# Fitting a minibinder to a plasmid stabilization protein

The surface covered by the binder was a broad patch on a plasmid stabilization protein from Hyphomicrobiales, formed by two helices and the N-terminal strand. It combined hydrophobic side chains with several charged ones, mostly arginines. The binder, an 88-residue miniprotein, lay against it mainly through its β-strands.

Target sequence: MRAVVFTHHARSDLRRIMRFIARRSRSKALAETFIAAALARCHRMAVRATEVGRPRPDLGPGYRSLPFGRYLIIHCYEPDRLVIVRILSAYLNADPNAIRAADDDPDDA

Starting binder: MSPVERMRELGATMIIVIGRDRETGRPTLLLAVRNAEELDIIQITASPEELRELLREAAAAASEVRRRRLSDDELVVTFTPKTPEEQQ

Every structure and binding outcome described here was computed, not measured. Each trial edited the best design so far, called the template, and was compared with it.

## Trial 1: Q43Y

Affinity for the target after Q43Y was predicted to stay about level with the template's. Binder Q43, on the third strand, had packed against target A3 and hydrogen-bonded to the backbone of V4. Tyrosine made no lasting contact, so those interactions seemed dispensable, or were offset by new packing elsewhere on target A36. Glutamine was retained.

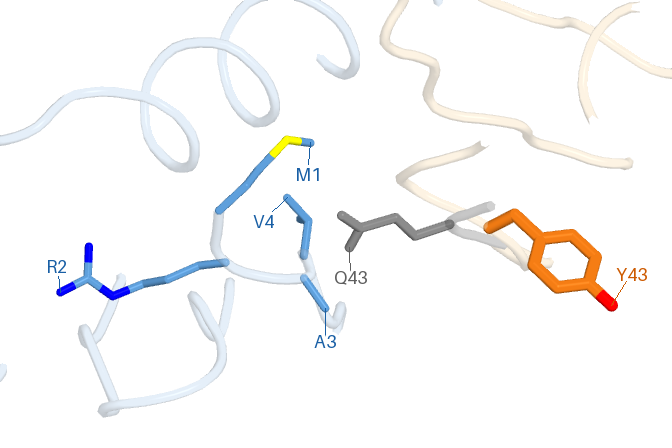
Q43Y beside target M1, R2, A3 and V4, with the old side chain gray, the new one orange and target residues blue. Throughout, dashed lines are the polar contacts of just the one model drawn; only those that persist from model to model count as bonds in the text.

## Trial 2: I15V, E37K and E74I

The predicted consequence of combining I15V, E37K and E74I was weaker binding. In the template, binder I15 rested on target I35 and A36, loop residue E37 grazed target R15, and E74 formed a salt bridge with target R44. The variant could not be placed reliably on the target. Losing the salt bridge, trimming a hydrophobic side chain or putting lysine near arginine could each have contributed. All were discarded.

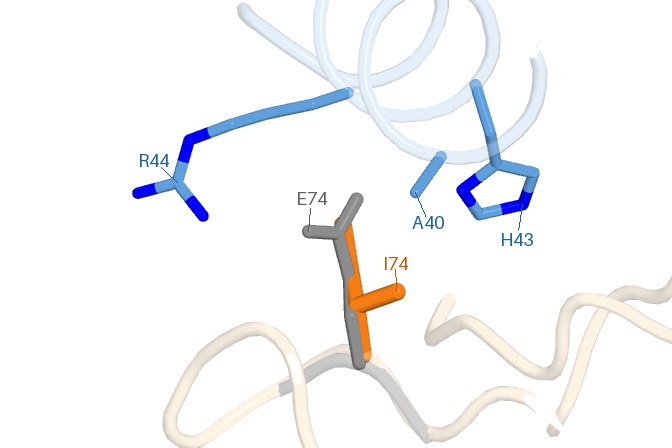
E74I near target A40, H43 and R44, with the variant laid onto the template's pose.

## Trial 3: L39F

The L39F variant came out as affinity-preserving in the prediction. Binder L39, on the third strand, lay against target L14 and R15. Phenylalanine held both and reached M18, while binder L30 lost touch with target V4. The site evidently had room for a ring, but with no clear net benefit the template kept leucine.

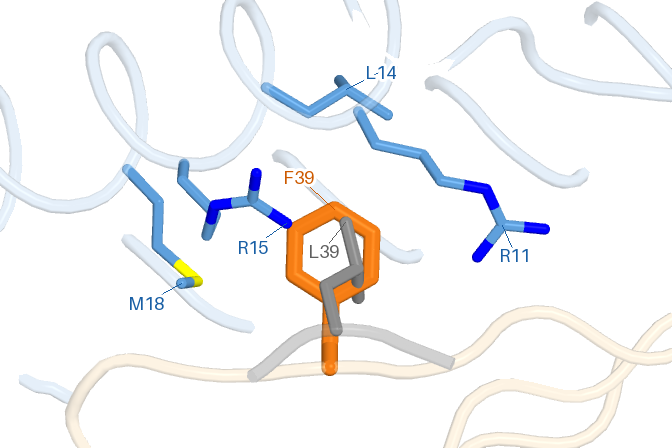
L39F with target R11, L14, R15 and M18.

## Trial 4: V17W

Predicted affinity fell with V17W. Binder V17, on the first strand, sat against target L39, A40 and H43. No dependable complex emerged with tryptophan, whose wide double ring may have fitted poorly against that helix. The edit was dropped.

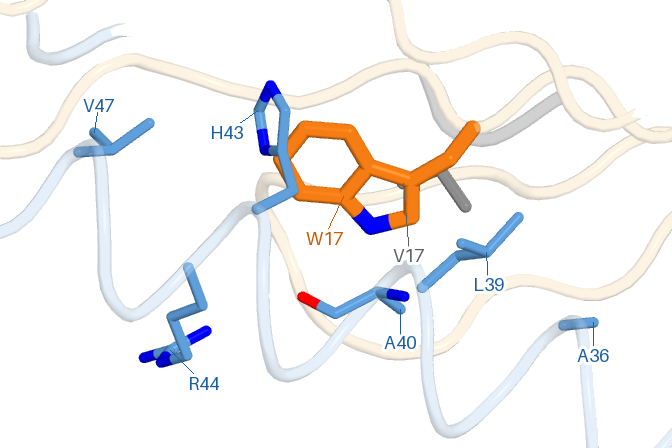
V17W near target A36, L39, A40, H43 and R44, with the variant laid onto the template's pose.

## Trial 5: E37F

E37F left modelled binding essentially intact. Glutamate and phenylalanine alike only brushed target R15 from this binder loop, suggesting that the position was too peripheral for either charge or ring to matter much. A salt bridge appeared between binder R66 and target E32 without a clear gain, and the template stood.

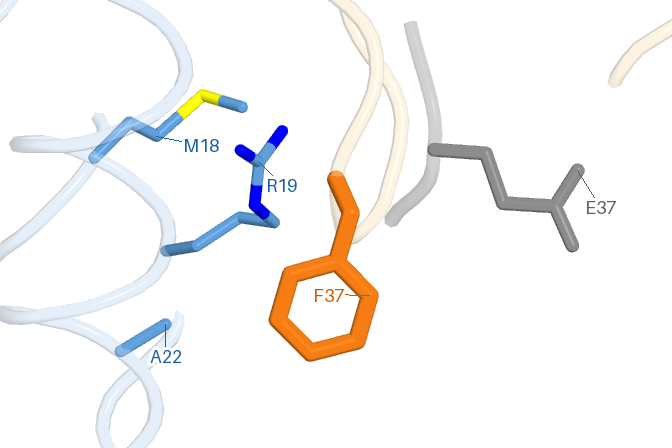
E37F near target M18, R19 and A22, with the earlier binder laid onto the new pose.

## Trial 6: E74Q

The prediction classed E74Q as affinity-lowering. Binder E74, on the fifth strand, had both packed and paired its charge with target R44. Glutamine is nearly the same size but neutral, and it left the binding pose uncertain. That pointed to the negative charge as the useful feature, consistent with trial 2, which also removed it. Glutamate stayed.

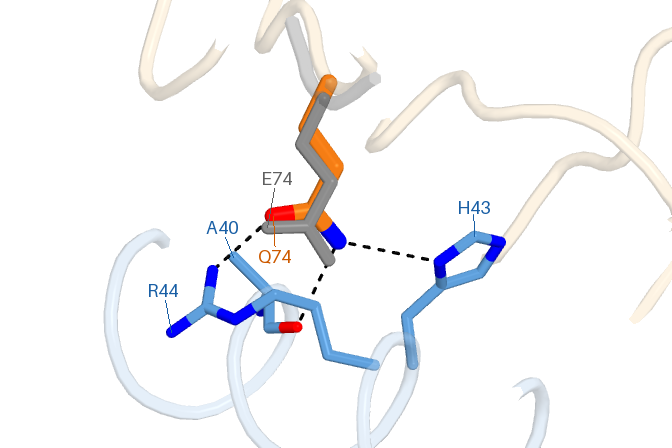
E74Q with target A40, H43 and R44.

## Trial 7: S71W

Relative to the template, computed affinity decreased with S71W. Binder S71, on the fourth strand, made only glancing contact with target R44, and the tryptophan variant gave no trustworthy pose. The bulky ring may have crowded R44 or disturbed the binder's own strands. It was not kept.

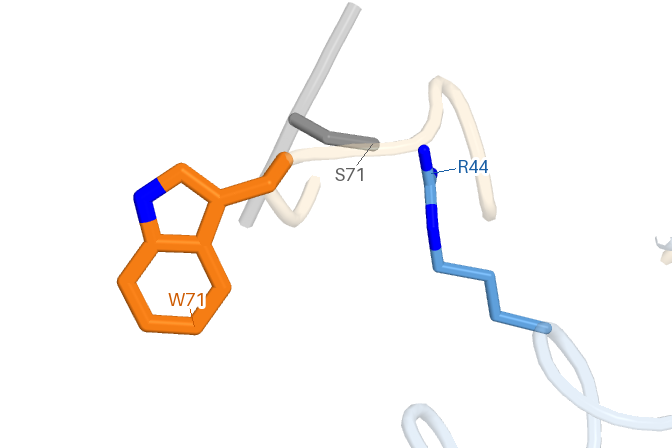
S71W beside target R44.

## Trial 8: L30I

The expected result of L30I was preserved binding. On the binder's second strand, isoleucine met the same target residues as leucine: V4, L39 and H43. Nearby contacts shifted, including loss of the hydrogen bond from binder T13 to target E32, but either side chain seemed to suit this largely hydrophobic spot. The template was unchanged.

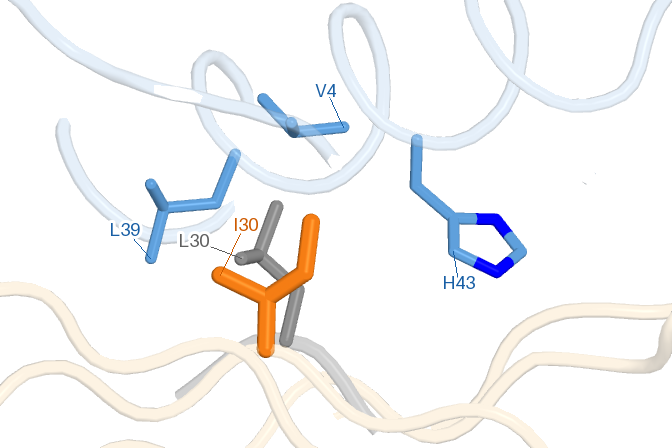
L30I with target V4, L39 and H43.

## Trial 9: V17Y

V17Y was predicted to be strongly affinity-enhancing. Tyrosine lay on target L39, A40 and H43, just as valine had. Elsewhere, binder D21 and E23 picked up target M1, while the hydrogen bond from binder T28 to target H43 disappeared.

The unchanged partners did not explain so large a gain. Plausibly, a single flat ring covered the helix better than valine without needing the width of tryptophan. This variant became the template.

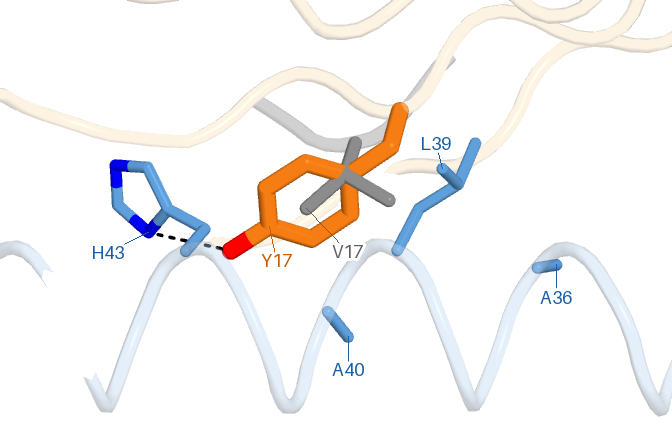
V17Y with target A36, L39, A40 and H43.

## Trial 10: D40F

Affinity was predicted to drop sharply with D40F. Neither aspartate nor phenylalanine at this third-strand position held a persistent contact with the target, and a salt bridge even formed between binder R34 and target E32. The contacts therefore left the loss unexplained. Aspartate might have supported the binder's fold or its general attraction to an arginine-rich surface, and it remained in place.

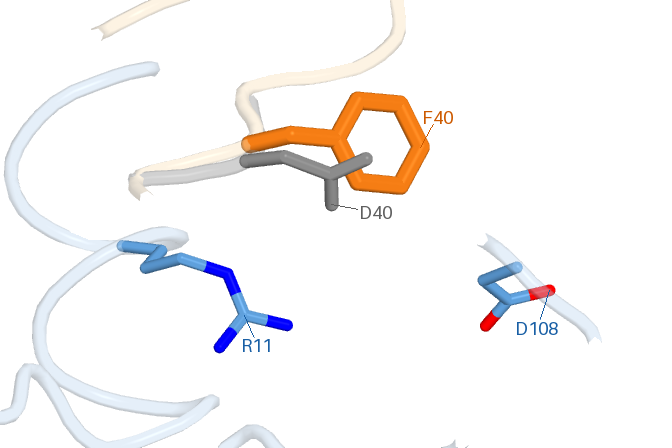
D40F with target R11 and D108.

## Trial 11: L39I

The computed consequence of L39I was much weaker binding. Binder L39 now packed against target R11, L14 and R15. Isoleucine exchanged R11 for M18, and binder E23 lost its hydrogen bond to the backbone of target M1. Isoleucine branches right beside the backbone, unlike leucine and the tolerated phenylalanine, so shape may have mattered as much as hydrophobicity here. The edit was rejected.

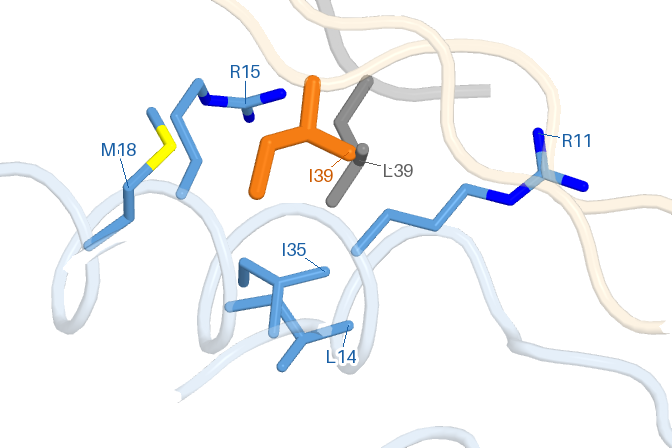
L39I with target R11, L14, R15, M18 and I35.

## Trial 12: Y17Q

Y17Q ranked as strongly affinity-lowering in the prediction. It removed the binder ring that lay across target L39, A40 and H43, and no convincing pose remained. A flexible, polar glutamine probably made a poor cover for that mostly nonpolar stretch, again suggesting that the position needed a well-fitting hydrophobic face. Tyrosine stayed.

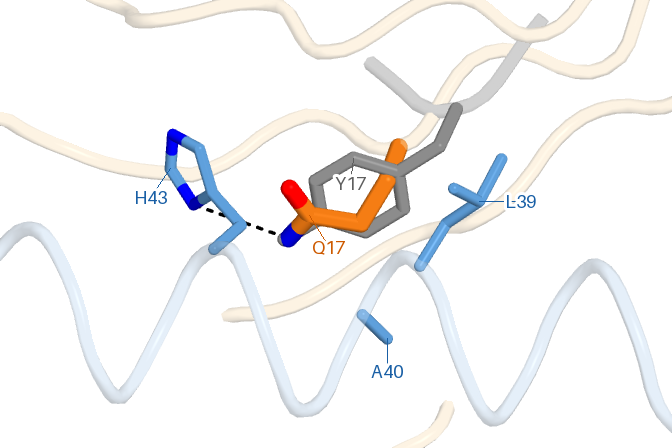
Y17Q with target L39, A40 and H43.

## Trial 13: I15V, D21G and E38D

With I15V, D21G and E38D together, predicted affinity fell far below the template's. Binder position 15 moved from target E32 to I35 and A36. Glycine at 21 gave up most of the packing on target M1, and loop position 38 remained at the fringe of target R15. Glycine may also have loosened the first strand, but no edit could be singled out. I15V had appeared in trial 2 as well, though never alone. None was carried forward.

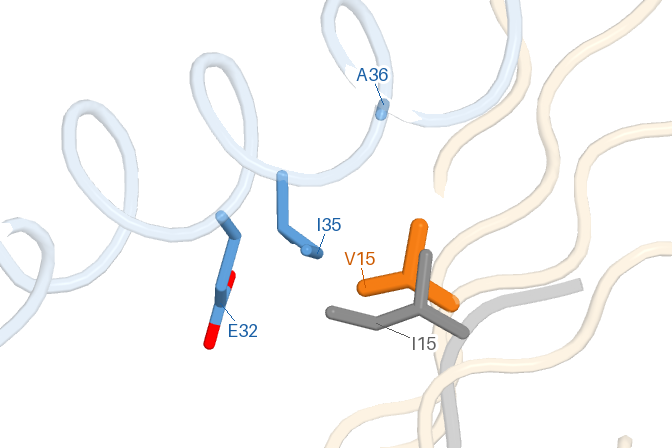
I15V with target E32, I35 and A36.

## Trial 14: G19A

G19A strengthened modelled binding. Binder G19, on the first strand, had scarcely reached target H43, whereas alanine packed against it. The added methyl group likely filled a small gap, and it may have stiffened the strand too. The backbone of binder E37 gained a hydrogen bond to target R15, while D21 and E23 let go of target M1, so those N-terminal contacts appeared nonessential. The template took on A19.

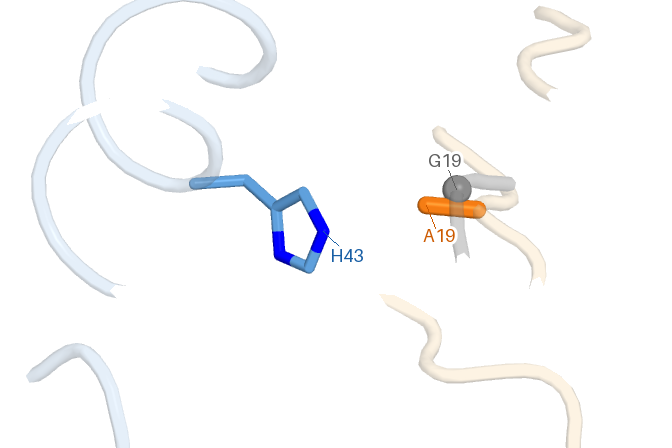
G19A beside target H43.

## Trial 15: L30I, R34F and L39F

The variant carrying L30I, R34F and L39F was predicted to be affinity-enhancing. Binder I30 added target V4 to its contacts with L39 and H43. Binder F34 lay on target M18 as arginine had, now offering a nonpolar ring to the methionine. Binder F39 kept target R11, L14 and R15 and extended to M18 and I35.

Together they probably made a more continuous hydrophobic surface. L30I and L39F had each been neutral on the starting design, but R34F was never tried alone and the background had changed, so the gain could only be credited to the set. All three entered the template.

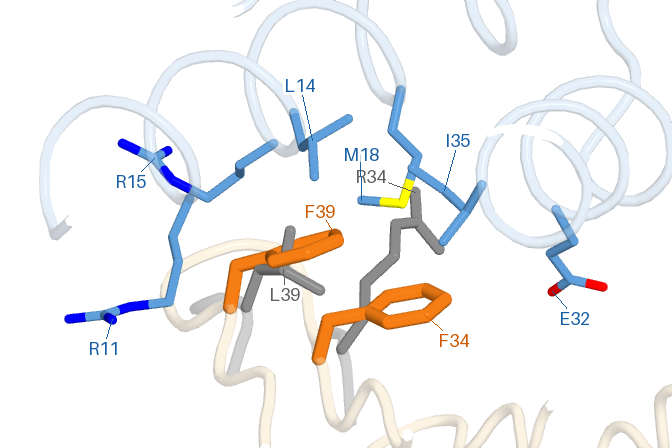
L39F and R34F with target R11, L14, R15, M18, E32 and I35.

## Trial 16: A36Q, E38D and F39E

Computed affinity decreased steeply after A36Q, E38D and F39E. The backbone hydrogen bond from binder loop position 36 switched from target R19 to R15, and position 38 still only skimmed R15. Binder E39 formed a salt bridge with R15 but lost the packing on target L14, M18 and I35. A charge pair was probably poor compensation for that hydrophobic cover, though the other edits may have shared the blame. The set was discarded.

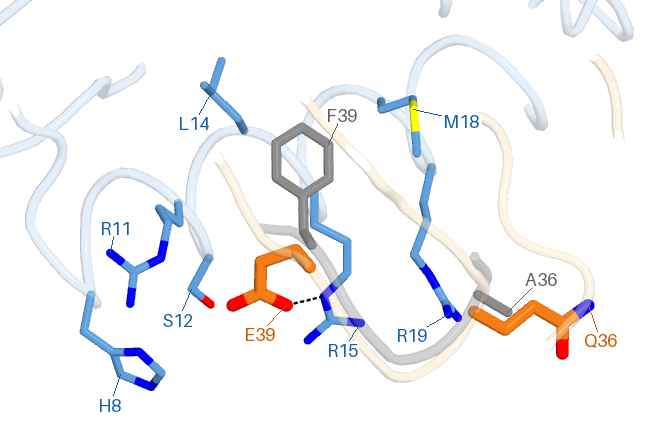
F39E and A36Q with target R11, L14, R15, M18 and R19.

## Trial 17: S71T

The predicted effect of S71T was to leave binding about where it was. Binder S71 had no stable target contact in this template, and threonine just grazed target R44. Set beside trial 7, this suggested that the position accepted an extra methyl group but not a large ring. Serine was retained.

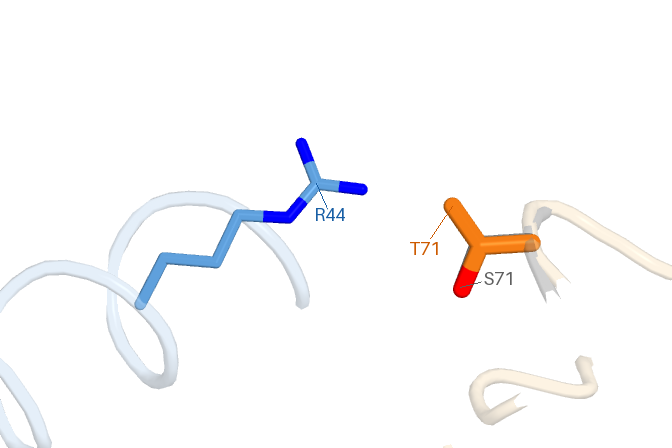
S71T beside target R44.

## Trial 18: I30W

I30W was affinity-lowering by prediction. Tryptophan kept the binder's contacts with target V4, L39 and H43, reached F6 and C42, and hydrogen-bonded to H43. Meanwhile, binder F39 lost target R11. The large ring may have shifted the sheet out of a fit that leucine and isoleucine both allowed, a reminder that extra contacts need not improve a design. Isoleucine stayed.

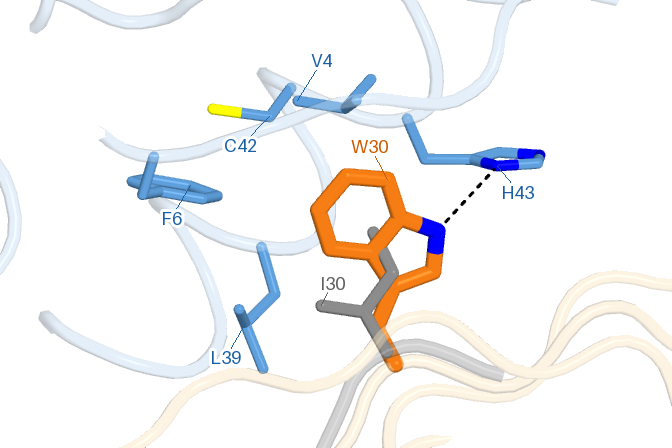
I30W with target V4, F6, L39, C42 and H43.

## Trial 19: A36D

Predicted affinity was maintained with A36D. Alanine and aspartate both hydrogen-bonded to target R19 through the binder's backbone, which probably explained why the side chain mattered little. The new charge formed no salt bridge, and binder I30 lost contact with target H43. The edit was not adopted.

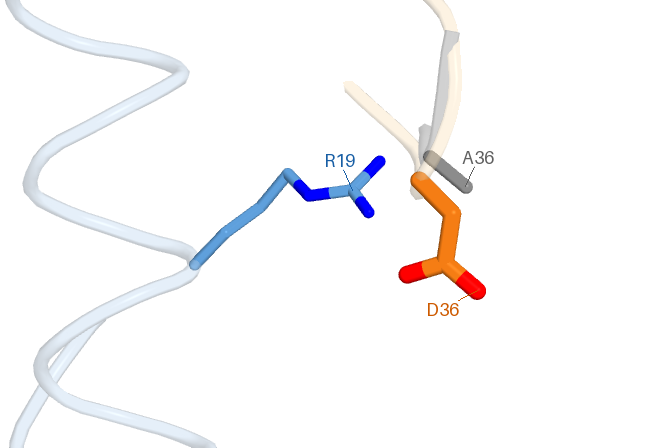
A36D beside target R19.

## The final design and what the target wants

The best design came from trial 15 and carried V17Y, G19A, L30I, R34F and L39F. It was predicted to bind far better than the starting binder, with a confidently modelled interface.

Final binder: MSPVERMRELGATMIIYIARDRETGRPTLILAVFNAEEFDIIQITASPEELRELLREAAAAASEVRRRRLSDDELVVTFTPKTPEEQQ

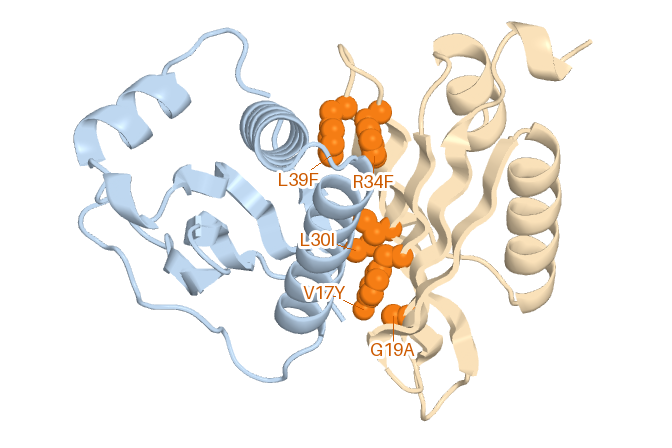
The whole final complex, with the target pale blue, the binder pale orange and side chains that differ from the start as orange spheres.

The predictions favored a closely fitted hydrophobic sheet. Around target L39, A40 and H43, that meant tyrosine at binder position 17, the largest single gain, with alanine at 19 and isoleucine or leucine at 30. Against target R11, L14, R15 and M18, binder position 39 suited phenylalanine or leucine, and the best combination paired F39 with F34. Binder I15 and I41 supplied further packing, although neither was tested alone.

Among polar residues, the predictions favored keeping binder E74 opposite target R44, and D40 despite its lack of steady contacts. Binder positions 36, 37 and 43 tolerated the single edits tried, and 71 accepted serine or threonine.

The choices to avoid, on these predictions, were tryptophan at binder positions 17, 30 and 71, glutamine at 17 or 74, phenylalanine at 40, and isoleucine or probably glutamate at 39.